# Side-chain substitutions in a nanobody against a Porticoccaceae ABC transporter

The starting design was a nanobody that sat against an ABC transporter from a Porticoccaceae bacterium, using its framework and all three complementarity-determining regions (CDRs).

Target sequence, possibly a single domain: MARYIIFGLLLSAATLSFSNEGDSNDPFEGFNRVFYELNFNILDPLLIKPVAVVYDGIAPKPLRVGLRNFFSNLDEIPNLANNILQGKLSAAGQNGGRFIINTTFGLAGFLDIAKSAGLYPAEKEDFGQTLAVWGVPEGPYLMLPFFGPSTLRDAPSNYVDSLLDPFNYNDSLSVRVAVKGVDLISLRADLLGIDDVMSGDEYLFVRDVYLQNREYVISDGVIEDDFDDLEDY

Starting nanobody: QVQLVESGGGLVQPGGSLRLSCAASGFTLDDYNNYWVRQAPGKGPEWLSHMIYGSSSTKYTDSVKGRFTISRDNAKNTLYLQMNSLKPDDTAVYYCVAEAYGYYKIFYWGQGTQVTVSS

With each chain numbered sequentially, nanobody Tyr35, Pro45, Trp47, Phe107 and Trp109 lay along the helical target surface from Phe205 to Tyr216. CDR2 met the target loop around Glu123, while CDR3 covered target Leu191 and Ile194. All structures and binding effects described here came from computation rather than experiment.

## 1. Ile52Tyr + Tyr103Gly

Ile52 in CDR2 rested against target Glu123, and Tyr103 in CDR3 grazed target Lys180 and Asp183. Owing to these substitutions, the complex was predicted to weaken relative to the starting design. The nanobody shifted, and its Tyr52 gained a hydrogen bond to Glu123 while its His50 lost one. That exchange may have left nothing to offset the flexibility introduced by glycine.

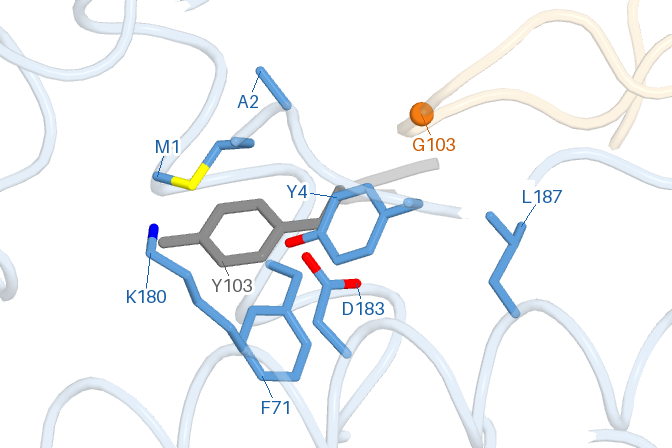
Tyr103Gly, with the old side chain in gray, the new residue in orange and target residues including Tyr4, Lys180 and Asp183 in blue. Only one of the repeated predictions is pictured each time, with dashes for its possible hydrogen bonds; the description keeps to bonds found in a majority of the models.

## 2. Ser55Leu + Tyr103Lys

This mutant replaced CDR2 Ser55, which contacted target Tyr120, together with the loosely engaged Tyr103. The model expected binding to fall. Leu55 only brushed Tyr120, and Lys103 lay near target Lys180, where the two positive charges probably repelled each other.

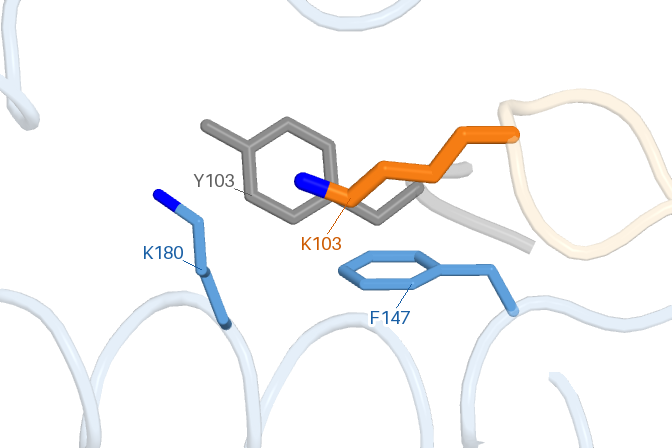
Tyr103Lys beside target Phe147 and Lys180, with the earlier binder superimposed on the new pose.

## 3. His50Trp + Tyr104Leu

CDR2 His50 hydrogen-bonded to target Glu123 and Tyr216, whereas CDR3 Tyr104 scarcely reached target Leu187. In the model, the mutant seemed to bind about as strongly as the current lead. Trp50 kept the packing but lost the hydrogen bonds. Leu104 settled against target Asn39 and Phe40, and nanobody Tyr103 bonded to target Asp44, so gains and losses may have cancelled.

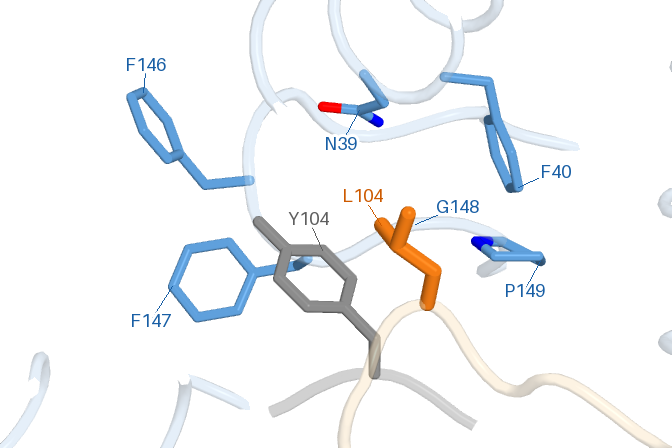
Tyr104Leu beside target Asn39 and Phe40, with the earlier binder superimposed.

## 4. Lys59Met + Tyr103Gln

CDR2 Lys59 leaned on target Asp220, and Tyr103 made only marginal contact. With both replaced, the predicted complex stayed about as stable as before. Met59 lay against target Tyr216, Ser219 and Asp220, while Gln103 found no lasting partner, suggesting that the tyrosine had contributed little.

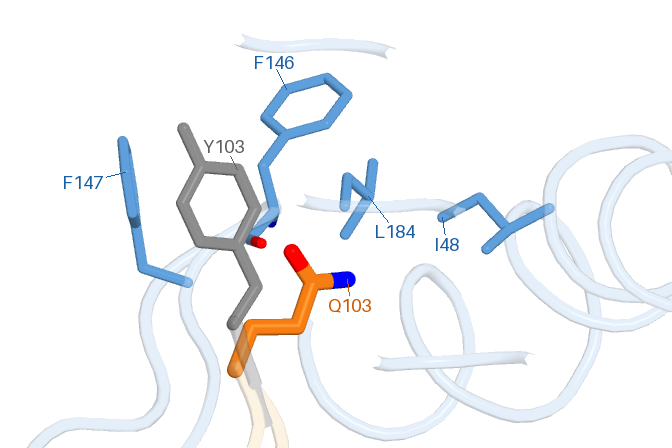
Tyr103Gln with target Phe146, Phe147 and Leu184, with the earlier binder superimposed.

## 5. Tyr35Phe + Tyr103Trp

CDR1 Tyr35, which lay against target Tyr216, lost its hydroxyl, and the peripheral Tyr103 was enlarged. The model expected binding to hold. Phe35 retained the Tyr216 contact, which apparently depended on the ring. Trp103 reached target Phe147 without evident net benefit.

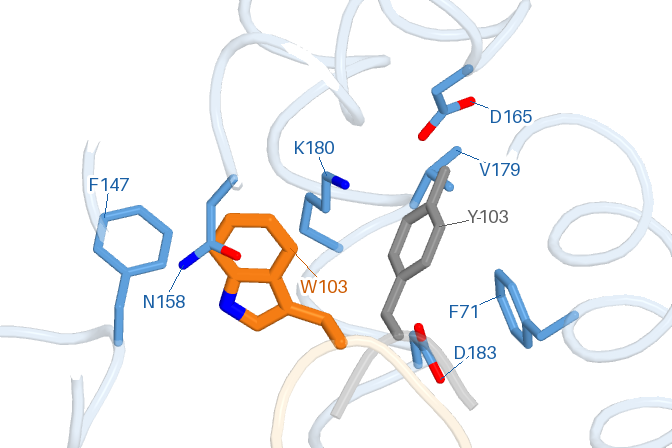
Tyr103Trp with target Phe147, Lys180 and Asp183.

## 6. Tyr32Gln + Tyr104Arg

CDR1 Tyr32 and CDR3 Tyr104 skimmed target Asp190 and Leu187, respectively. The modelled mutant seemed to bind about as well as the current lead. Gln32 had no stable contact and Arg104 only grazed target Asn158, so both positions remained loosely engaged, which may explain the tolerance.

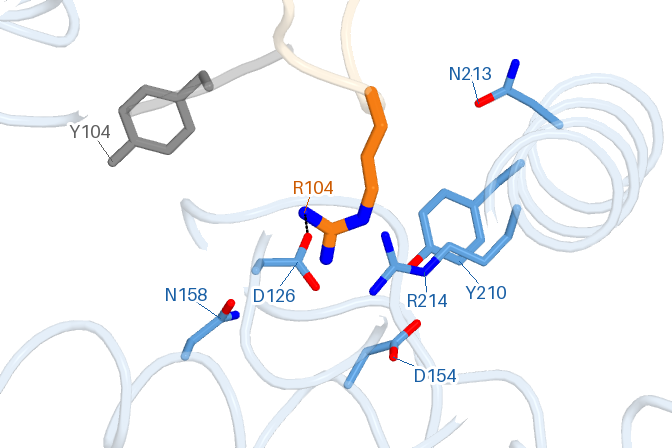
Tyr104Arg with target Asp154 and Asn158, with the earlier binder superimposed.

## 7. Tyr103Phe + Tyr108Lys

In CDR3, Tyr108 covered target Leu191 and Ile194, while Tyr103 lay at the fringe of target Lys180 and Asp183. Owing to these substitutions, the predicted complex strengthened, and the mutant became the current lead. In a shifted pose, Phe103 nestled against target Phe146 and Leu184, a nonpolar site suited to a ring without a hydroxyl. Lys108 kept the Ile194 contact and formed a salt bridge with target Asp196. Either change, or both, could have produced the gain.

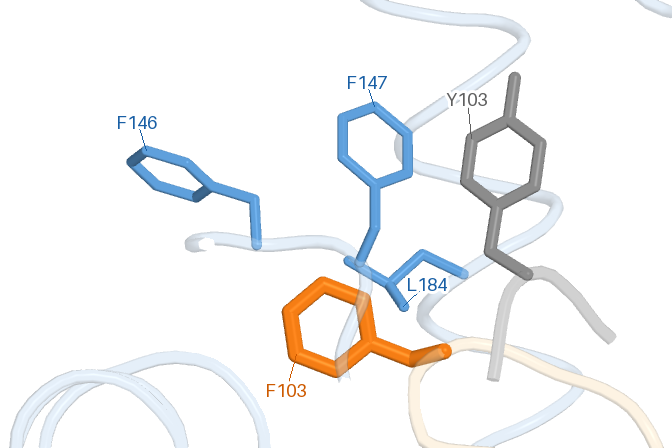
Tyr103Phe beside target Phe146, Phe147 and Leu184, with the earlier binder superimposed.

## 8. Asp31Asn + Lys105Trp

In the new lead, CDR1 Asp31 formed a salt bridge with target Arg68, and CDR3 Lys105 sat near the similarly charged target Arg214. For this pair, the model expected binding to fall. Trp105 removed the repulsion and met target Pro149 and Tyr210, but Asn31 disengaged. The lost salt bridge may have outweighed the added packing.

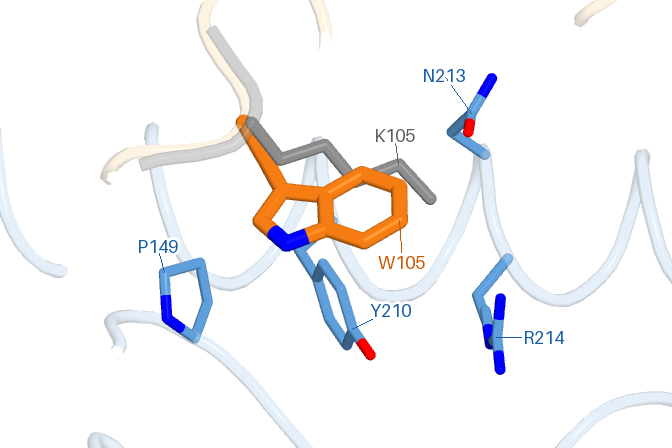
Lys105Trp with target Pro149, Tyr210 and Arg214.

## 9. Tyr32Lys + Ile106Phe

Tyr32 now rested on target Leu191, and CDR3 Ile106 touched target Leu191 and Ile194. Predicted binding seemed about as strong as that of the current lead. Phe106 spanned target Phe40 and Leu191, perhaps compensating for Lys32, which merely brushed target Asp190.

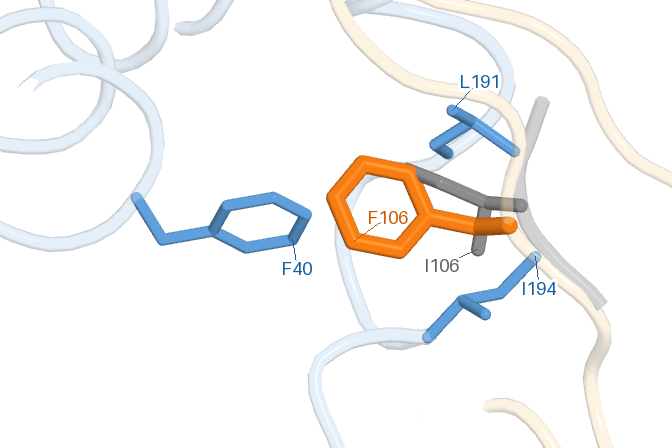
Ile106Phe with target Phe40, Leu191 and Ile194.

## 10. Ile52Ser + Tyr53Arg

In CDR2, Ile52 contacted target Glu123, and Tyr53 lay across target Pro121 and Lys124. Owing to their replacement, the computed complex weakened. Ser52 hydrogen-bonded to Glu123, but nanobody His50 again lost its own bond to that residue, and Arg53 held no partner. Reduced packing along the target loop was a likely cause.

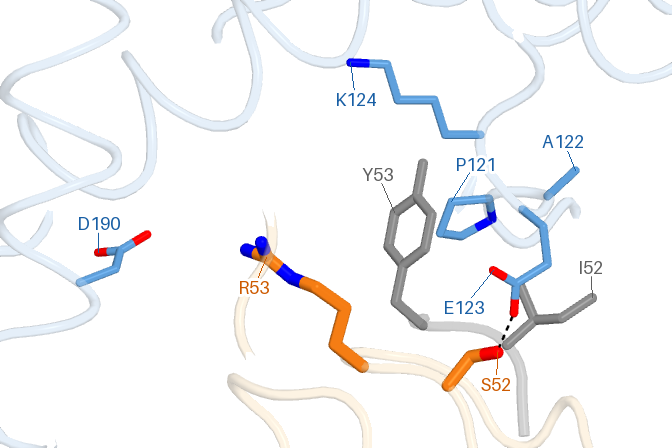
Ile52Ser + Tyr53Arg with target Pro121, Glu123 and Lys124.

## 11. Ile52Lys + Gly54Val

Ile52 abutted target Glu123, while nearby CDR2 Gly54 lightly touched target Lys115, Tyr120 and Pro121. The model expected binding to fall sharply. The nanobody could not be placed reliably, so no contacts were available to explain the loss. Valine may have crowded the loop or disfavored a backbone shape accessible to glycine.

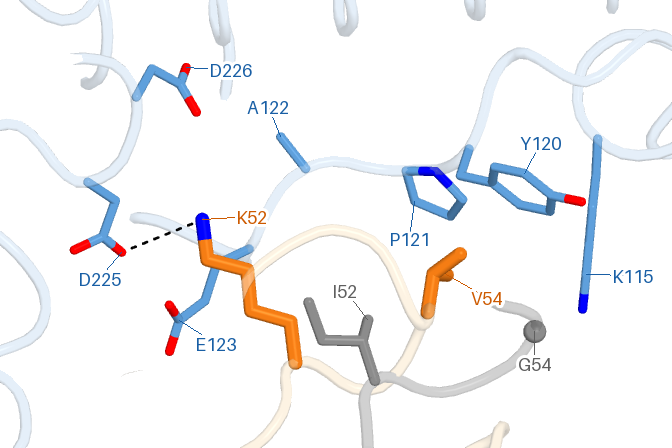
Ile52Lys + Gly54Val with target Lys115, Tyr120, Pro121 and Glu123.

## 12. His50Asp + Ala100Gly

His50 bridged target Glu123 and Tyr216, and CDR3 Ala100 touched target Leu191. In the model, this mutant seemed to bind less strongly than the current lead. Asp50 stayed against Tyr216 but placed a negative charge beside Glu123, while Gly100 nearly lost Leu191. Repulsion and reduced packing plausibly both contributed.

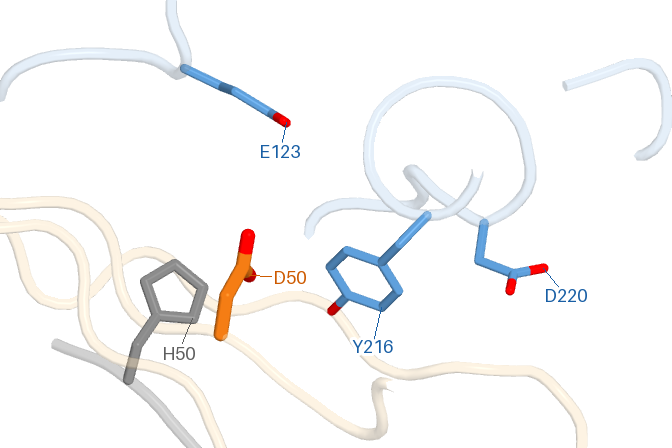
His50Asp with target Glu123, Tyr216 and Asp220.

## 13. Ala100Leu + Tyr104Leu

Ala100 offered only a methyl side chain to target Leu191. Tyr104 now contacted target Asn39, Phe40 and Gly148 and hydrogen-bonded to the Asn39 backbone. Owing to the two leucines, the predicted complex strengthened, and this mutant became the current lead. Leu100 reached target Ile194 as well as Leu191, and Leu104 stayed against Asn39 and Phe40 without the hydrogen bond. Greater burial of nonpolar surface probably helped, although neither substitution was tested alone.

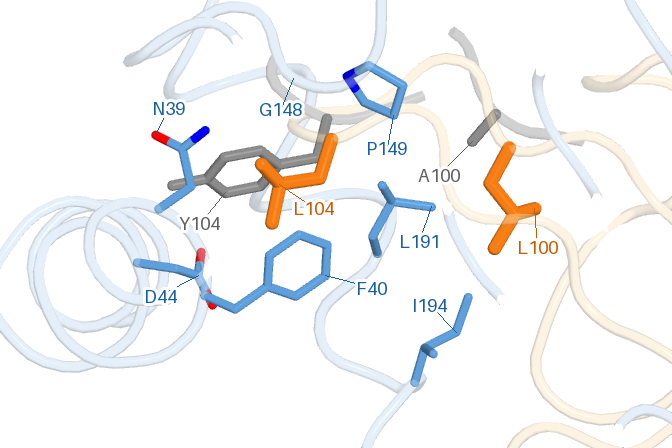
Ala100Leu + Tyr104Leu with target Asn39, Phe40, Leu191 and Ile194, with the earlier binder superimposed.

## 14. Asp31Tyr + Phe107Tyr

Asp31 had no stable partner in this lead, and CDR3 Phe107 lay against target Val209 and Asn213. The model expected binding to fall steeply. Tyr31 met target Arg68, and Tyr107 kept its packing while adding a hydrogen bond to Asn213, so the contacts did not explain the loss. The cost of burying a hydroxyl was one possibility.

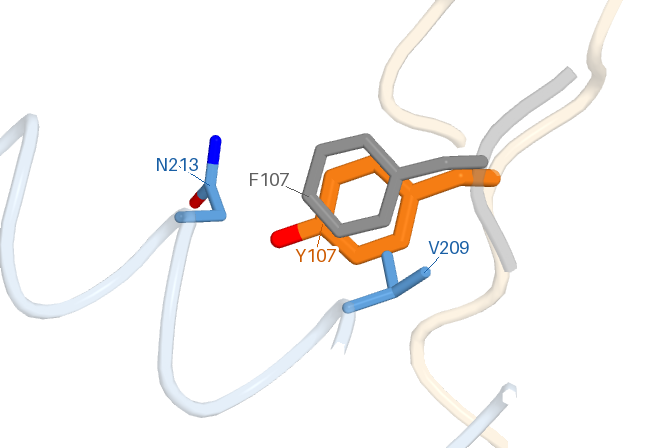
Phe107Tyr with target Val209 and Asn213.

## The final design and the target's preferences

The design with the best predicted binding carried Ala100Leu + Tyr103Phe + Tyr104Leu + Tyr108Lys, all in CDR3.

Final nanobody: QVQLVESGGGLVQPGGSLRLSCAASGFTLDDYNNYWVRQAPGKGPEWLSHMIYGSSSTKYTDSVKGRFTISRDNAKNTLYLQMNSLKPDDTAVYYCVAELYGFLKIFKWGQGTQVTVSS

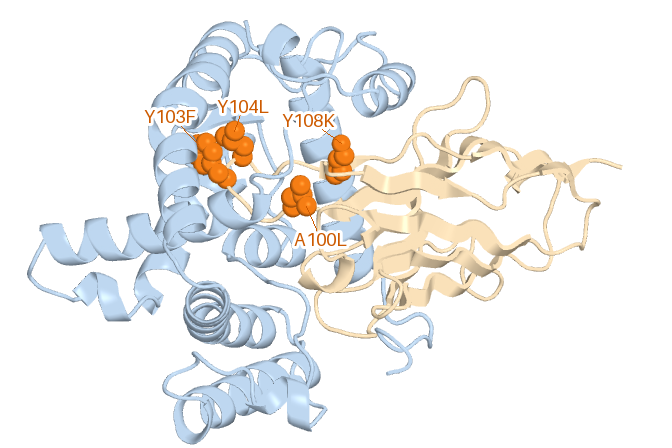
The final complex, with the target in pale blue, the binder in pale orange and the substituted side chains as orange spheres.

The predictions favored a largely nonpolar CDR3, with Leu100 on target Leu191 and Ile194, Phe103 on target Phe146 and Leu184, and Leu104 on target Asn39 and Phe40. The role of nanobody Lys108 was less certain, since its salt bridge was not among the final contacts. Aromatic residues at nanobody positions 35, 47, 107 and 109 covered the target's helical surface. In CDR2, His50 supplied hydrogen bonds to target Glu123 and Tyr216, supported by packing from Ile52 and Tyr53, while CDR1 Asp30 paired with target Lys115.

The model disfavored mutants that put like charges beside target Glu123 or Lys180, replaced nanobody Ile52 or Asp31, or added a hydroxyl to nanobody Phe107. Because substitutions came in pairs, each of these assignments remained an inference.